# Designing a minibinder for a cold-shock protein

The target, a cold-shock protein from Rubrobacteraceae: MADEPAAAEPEAGPEPGRERGRVKWFDAEKGYGFLVRPTGEDLFVHHSEVEGEASDLGPGGEVEYVVGRNDRGPNARSVRLMQ

The starting binder, 64 residues long: SFLSEEQEEVIQEAAYLKNRFFRENEDEELRKELEEMFMEIEEEPYLEIMERKLEEIKKKFGLN

Co-folded model of the target and the binder:
């Protein structure tokens, strides 16, 4: 019986409530940057919302995050760099 | 960080308005102009002037 079929698992989508996108750019000296959403739109990210080292957010890096909002519009929250 | 929270919020709103305009308008020259005005906000050191430039964007591109 194939109780351990691990080698060919399909790639799962993002976890529930999370979105997957890519880093457009991040400026560690200014403390903010932008991600590119699956829609192609830019999404603001503040360094305080980055899990781990914010300086690791390089252009093209795949990220997972939650889309939040404030009075000024949407922003990225709980941003994780994917491997 | 060298920006105040209020300055960052102006940049966030400017980016949101840019996305909204690009979603609805494919005019390359207007998109380029909006992008240039957005960059002027990012380079502006004074919050009061950043806010005035944001209002200019809203009026010029009908984004109120």
């Amino acid at each position: 019986m194939a109780d351990e079929p691990a080698a060919a698992e399909p790639e799962a989508g993002p976890e529930p409530g999370r979105e997957r996108g890519r880093v457009k750019w991040f400026d560690a000296e200014k403390g903010y940057g932008f991600l590119v959403r699956p829609t192609g739109e830019d999404l603001f990210v503040h360094h305080s919302e980055v899990e781990g080292e914010a300086s690791d957010l390089g252009p093209g890096g795949e990220v997972e995050y939650v889309v939040g909002r404030n009075d000024r519009g949407p922003n990225a929250r709980s941003v994780r760099l994917m491997q | 960080s060298f920006l105040s929270e209020e300055q960052e919020e102006v940049i966030q709103e400017a980016a949101y308005l840019k996305n909204r305009f690009f979603r609805e308008n494919e005019d390359e020259e207007l998109r380029k102009e909006l992008e240039e005005m957005f960059m002027e906000i990012e380079e502006e050191p004074y919050l009061e002037i950043m806010e005035r430039k944001l209002e200019e964007i809203k009026k010029k591109f009908g984004l109120n």

The site lies mostly on the target's strands, which display the aromatic residues W25, Y32, F34 and F44 along with H46. Around them are the target's acidic E41 and D42, a loop carrying E29 and K30, and the stretch from R69 to N75. The binder faces this surface with two helices and its N-terminal loop.

All structures and binding outcomes here are predictions, with no experimental measurements behind them. Each design makes one change to the binder and is compared with the best design so far, initially the starting sequence.

## The aromatic face

Is there any predicted binding penalty from I11->Y?

Result: Yes, a large one. In helix 1, the binder's I11 rests against target Y32 and F44. With tyrosine there, the binder cannot be placed reliably on the target, so there are no new contacts to interpret. One possibility is that a ring tipped with a polar hydroxyl fits poorly into this nonpolar spot. I11 stays.

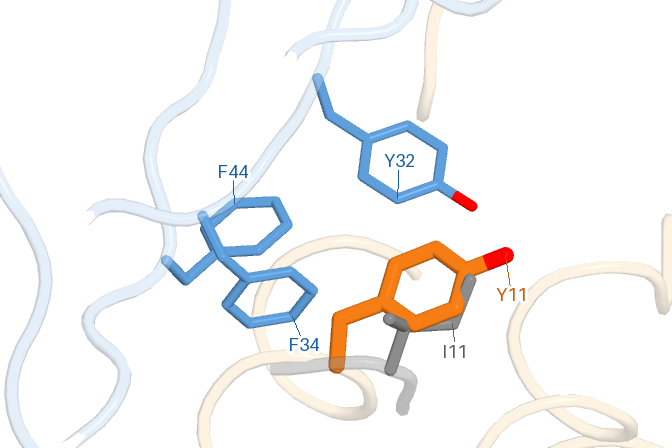
I11->Y beside target Y32, F34 and F44, with the old side chain in gray, the new one in orange and the target's residues in blue. In every panel, a dashed line is a polar contact in that particular model; only those that persist from model to model count as bonds in the text.

If we swap in E42->L, does the modelled binder hold onto the target any differently?

Result: Yes, it is predicted to hold on far better. The binder's E42, in helix 2, forms a hydrogen bond with target Y32. Leucine instead lies against both W25 and Y32 of the target, and its backbone hydrogen-bonds to target K30. Covering these rings with a hydrophobic side chain probably suits them better than bringing a charge alongside. This becomes the best design so far.

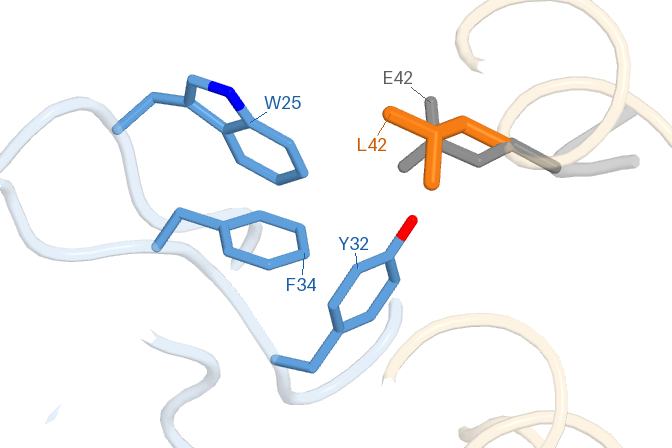
E42->L with target W25, Y32 and F34.

Is E8->Y a gain, a loss or neutral for predicted binding?

Result: A large gain. In helix 1, the binder's E8 touches target F44 and H46 and hydrogen-bonds to the histidine. Tyrosine gives up that bond but keeps both neighbors, reaches target G31 and Y32, and hydrogen-bonds to the backbone of target K30. The likely benefit is a ring that covers more of the aromatic face while still offering a polar group. The best design so far now carries E8->Y + E42->L.

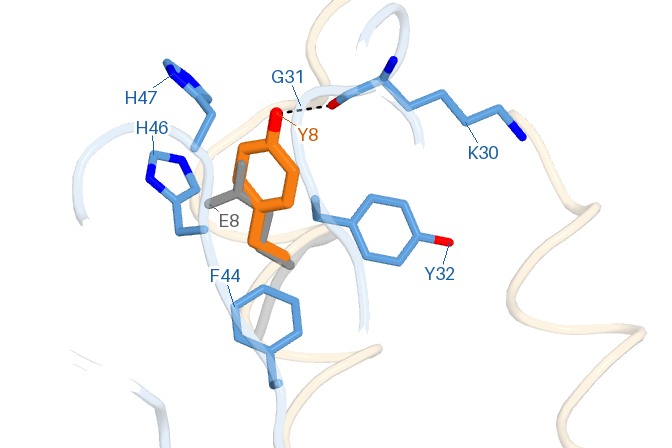
E8->Y among target K30, G31, Y32, F44, H46 and H47.

What does I11->V do to binding?

Result: It leaves predicted binding essentially unchanged. The binder's I11 now contacts target Y32, F34 and F44, and valine reaches the same rings. Both side chains are branched and hydrophobic, and the extra carbon of isoleucine appears dispensable. The change is not kept.

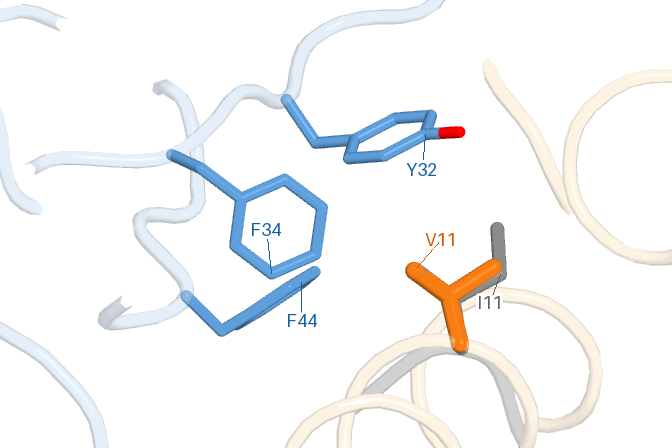
I11->V with target Y32, F34 and F44.

Were the binder to carry I11->F, how would it fare relative to the best design so far?

Result: It is predicted to be on par. Phenylalanine keeps target Y32 and F44 but loses target F34, which the binder's L42 picks up. Binder Q12 also gains packing against target P74 and N75, so small adjustments may absorb the larger ring. The contrast with tyrosine could reflect the hydroxyl, but that design lacks the binder's Y8 and L42, so the comparison is imperfect. I11 remains.

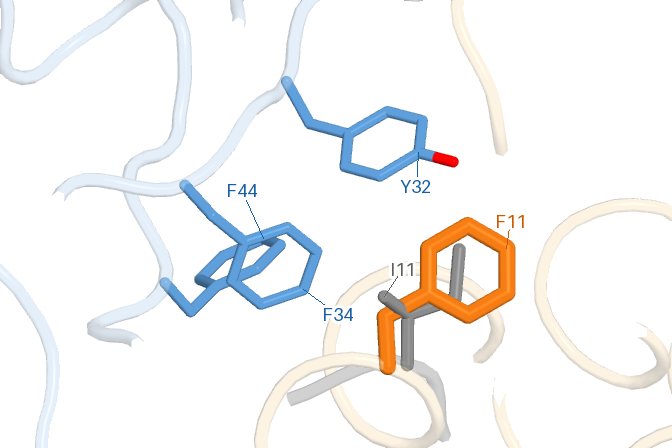
I11->F with target Y32, F34 and F44.

Does A15->E weaken or strengthen binding to the target?

Result: It weakens predicted binding. The binder's A15, in helix 1, sets its methyl group against target F34. Glutamate still touches that ring but also meets target D42. A negative charge between an aromatic ring and another acid is plausibly unfavorable, although the added bulk could matter too. Alanine is retained.

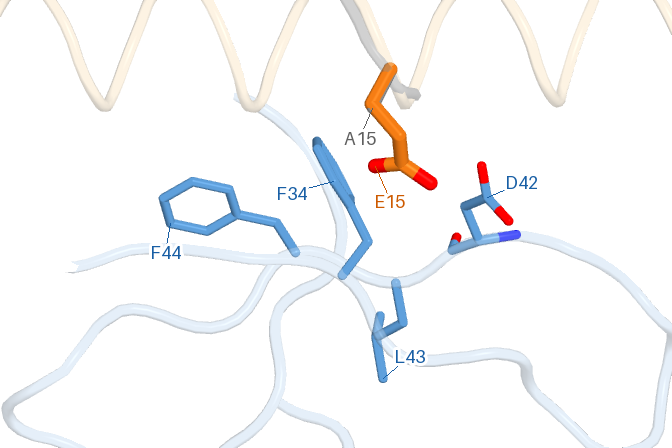
A15->E with target F34, D42, L43 and F44.

## The N-terminal loop and helix 2

Does F2->L bring any binding penalty?

Result: None is predicted, and no bonus either. The binder's F2 lies against target E29, K30, G31 and H47, and of these leucine packs only against H47. The hydrogen bond between the binder's backbone and that of target E29 survives, and the ring's wider coverage seems to add little. F2 stays.

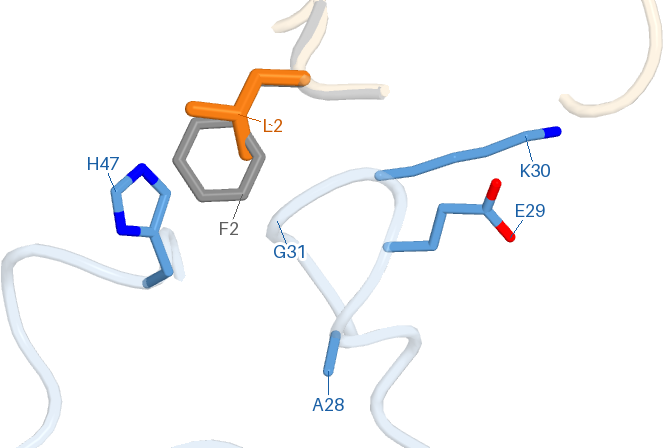
F2->L with target A28, E29, K30, G31 and H47.

With F38->P swapped in, does the binder's hold on the target differ?

Result: Yes, its predicted hold is far weaker. In helix 2, the binder's F38 meets target F34, whereas proline makes no lasting contact. Binder K18 loses its salt bridge to target D42, and binder L42 leaves target W25. New contacts from binder M39 to target F34 and binder E40 to target W25 do not compensate. Proline lacks the backbone NH that a helix uses, so distortion may add to the cost of losing the ring. F38 is kept.

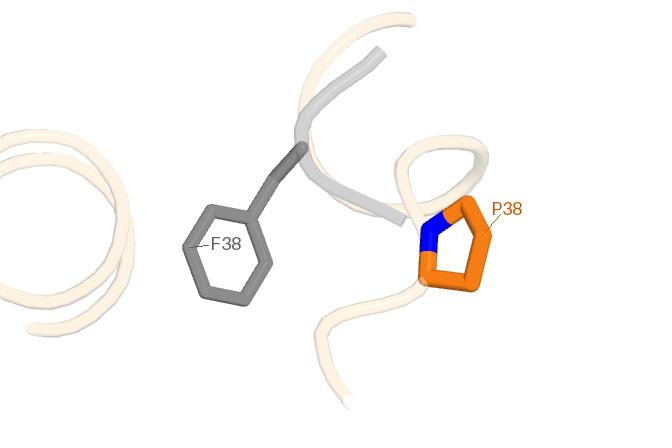
F38->P, with the old binder laid onto the new pose and no target residue near enough to draw.

Which label fits the predicted effect of S1->R on binding: gain, loss or neutral?

Result: Neutral. The binder's first residue makes a backbone-to-backbone hydrogen bond with target E29, whether it is serine or arginine. The added positive charge forms no salt bridge with that glutamate, which may be why it brings nothing. Serine remains.

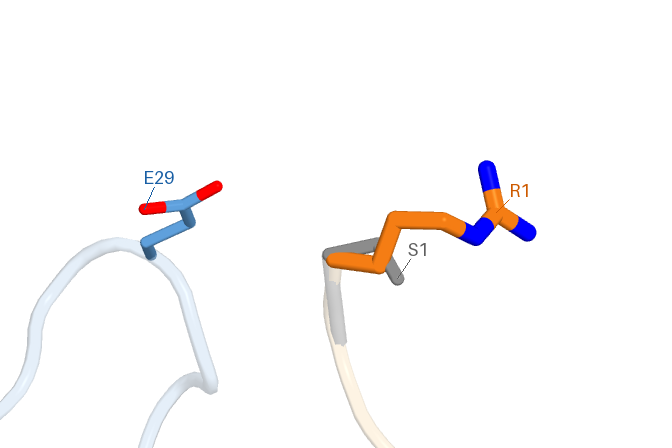
S1->R beside target E29.

## Along helix 1

What effect does R23->H have on binding?

Result: Computed binding stays about the same. The binder's R23 touches target E41 and forms a salt bridge with it. Histidine keeps the contact and makes a hydrogen bond instead, suggesting that a full charge pair is unnecessary here. The change is not carried forward.

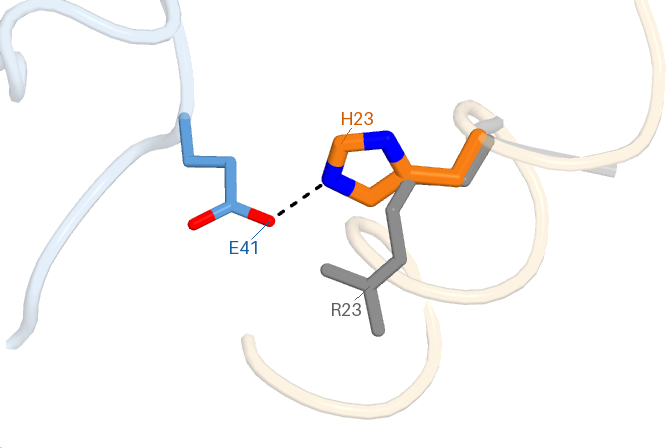
R23->H beside target E41.

How would a binder carrying I11->A compare with the best design so far?

Result: It is expected to bind about equally well. Alanine touches target Y32 but no longer reaches target F34 or F44. Binder L42 gains a contact with target F34, perhaps offsetting the loss, while binder R23 stops packing against target E41. With Y8 and L42 present, the binder seems to accept nonpolar side chains of quite different sizes at position 11. Isoleucine stays.

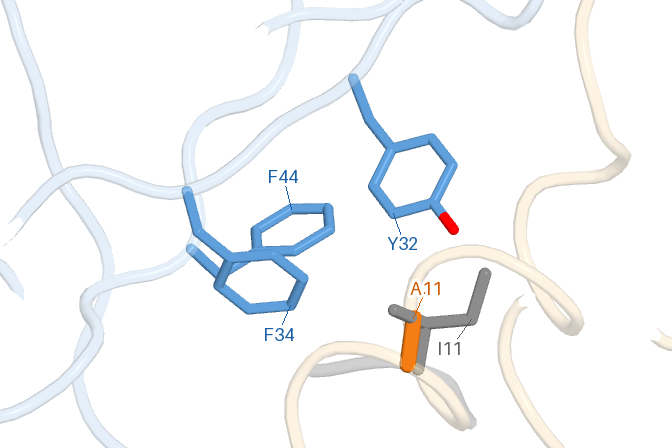
I11->A with target Y32, F34 and F44.

Is binding weakened or strengthened by R23->V?

Result: Neither; the prediction is steady. Valine cannot form the binder's salt bridge to target E41 and only grazes that residue. As with histidine, this suggests that the charge pair contributes little, as is common where water competes for the charges. R23 is retained.

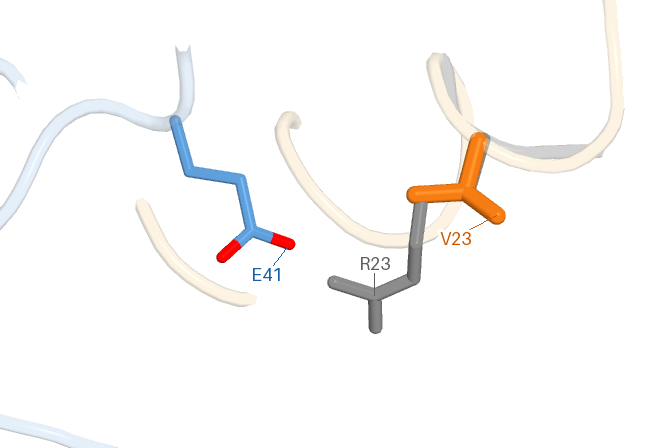
R23->V beside target E41.

Is there a binding cost to N19->D?

Result: No cost is predicted, nor any benefit. The binder's N19 rests against target E41 and hydrogen-bonds to the backbone of target D42. Aspartate preserves both interactions while placing a negative charge near those acids. Meanwhile, binder K18 no longer sits close to the positive target K24, though whether these effects cancel is unclear. N19 stays.

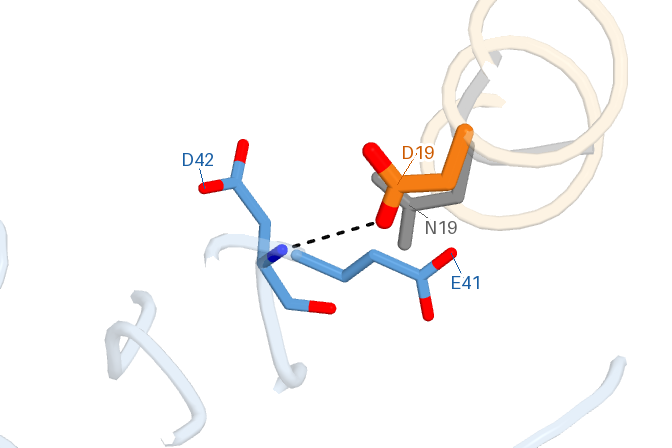
N19->D with target E41 and D42.

## The N-terminus and helix 2

If S1->E is swapped in, does the binder hold on any differently?

Result: Not really; its modelled hold is as before. Glutamate keeps the same backbone hydrogen bond to target E29 as serine. Neutral, positive and negative side chains all fare alike here, as one would expect for a contact made by the main chain. S1 is kept.

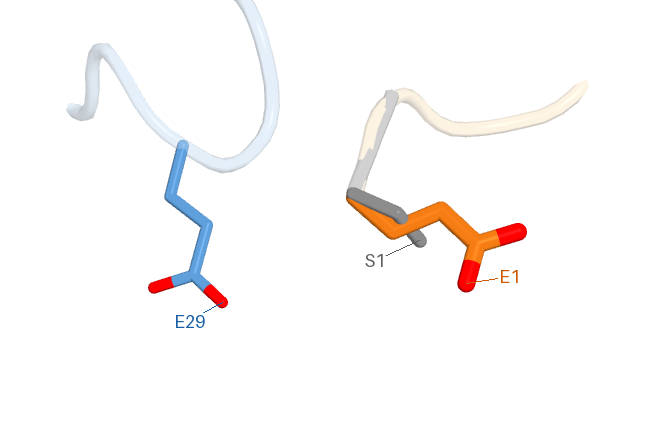
S1->E beside target E29.

Does L34->I count as a gain, a loss or neutral for predicted binding?

Result: Neutral. The binder's L34 sits in helix 2 without any persistent contact with the target, and the same is true of isoleucine. A conservative swap there presumably leaves the binding surface as it is. Leucine remains.

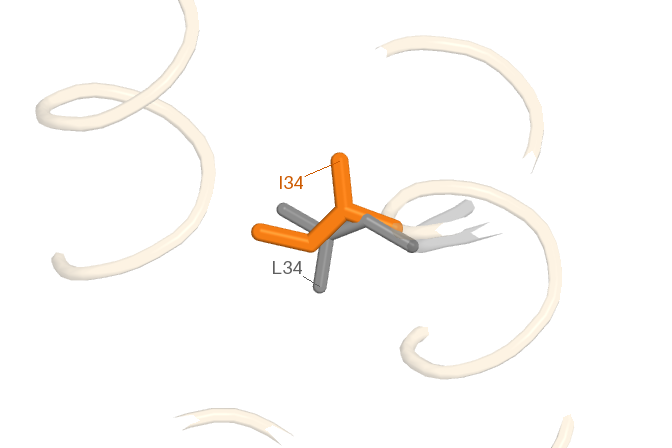
L34->I, with no target residue close enough to be shown.

## Around the aromatic face

Does Q12->W strengthen or weaken the interaction?

Result: It weakens it in the prediction. In helix 1, the binder's Q12 lies against target F44 and R72, hydrogen-bonding to target N70 and to the backbone of target G73 and P74. Tryptophan keeps the backbone bonds and spreads its packing to target N70, G73, P74 and N75, but loses the hydrogen bond to N70. Glutamine's slim amide may match this polar stretch better than a bulky ring does, despite touching less of it. Q12 stays.

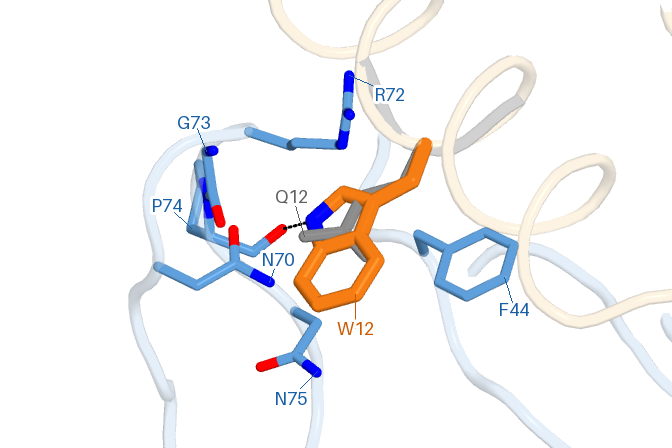
Q12->W among target F44, N70, R72, G73, P74 and N75.

Were N19->F introduced, how would the binder measure up to the best design so far?

Result: It is predicted to be level with it. Phenylalanine still touches target E41 but drops the hydrogen bond to the backbone of target D42. Binder R23 also loses its packing and salt bridge with target E41. These polar contacts appear to be optional, and the change is not adopted.

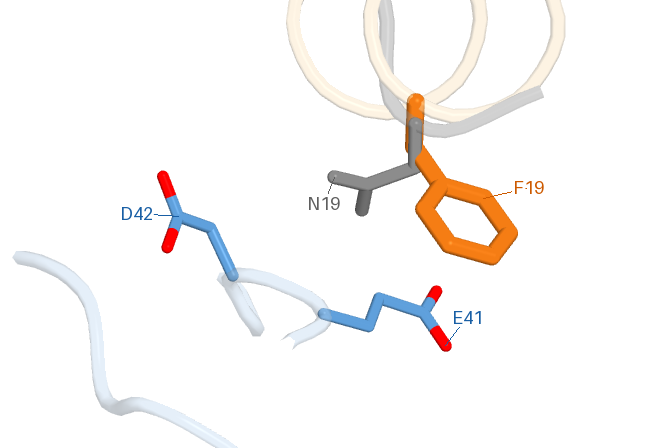
N19->F with target E41 and D42.

Does L42->M make binding weaker or stronger?

Result: Neither; predicted binding holds steady. Methionine lies against target W25 and Y32, just as the binder's L42 does. This supports the idea that hydrophobic cover for these rings matters more than leucine's exact shape. Leucine is kept.

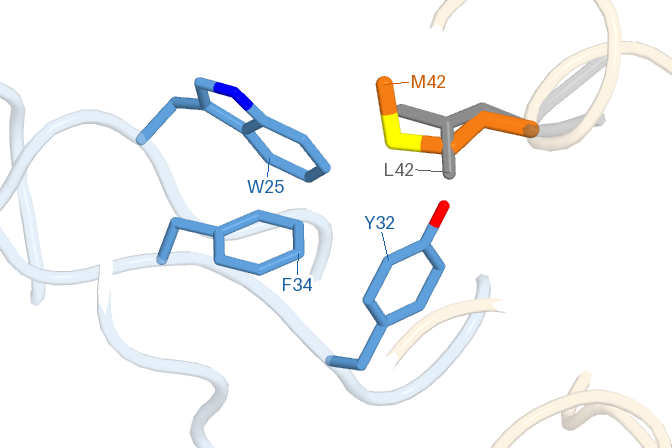
L42->M with target W25, Y32 and F34.

## The whole interface

The best design overall carries E8->Y + E42->L. It is predicted to bind far better than the starting binder, and its interface is modelled with confidence.

Its sequence: SFLSEEQYEVIQEAAYLKNRFFRENEDEELRKELEEMFMEILEEPYLEIMERKLEEIKKKFGLN

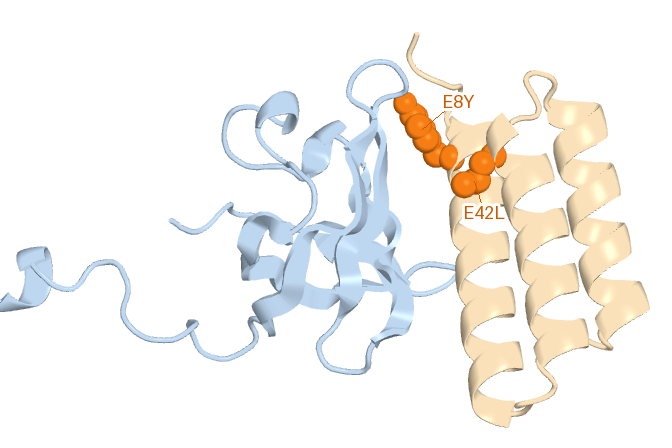
The final complex, with the target in pale blue, the binder in pale orange and the side chains changed by E8->Y + E42->L as orange spheres.

The predictions favor a binder that covers the target's aromatic face with uncharged side chains. At binder position 8, that means a tyrosine spanning target Y32, F44 and H46 and bonding to the backbone of target K30. At position 42, it means leucine or methionine against target W25 and Y32. They also favor keeping the binder's small A15 and aromatic F38 against target F34, and its Q12 bonded to the target's N70 to P74 stretch, although each of these rests on a single alternative.

Binder position 11 accepts nonpolar residues from alanine to phenylalanine once Y8 and L42 are in place, and positions 1, 2, 19, 23 and 34 tolerate the changes tried. The predictions argue against glutamate at binder positions 8, 15 and 42, tryptophan at 12, proline at 38 and, at least in the starting binder, tyrosine at 11.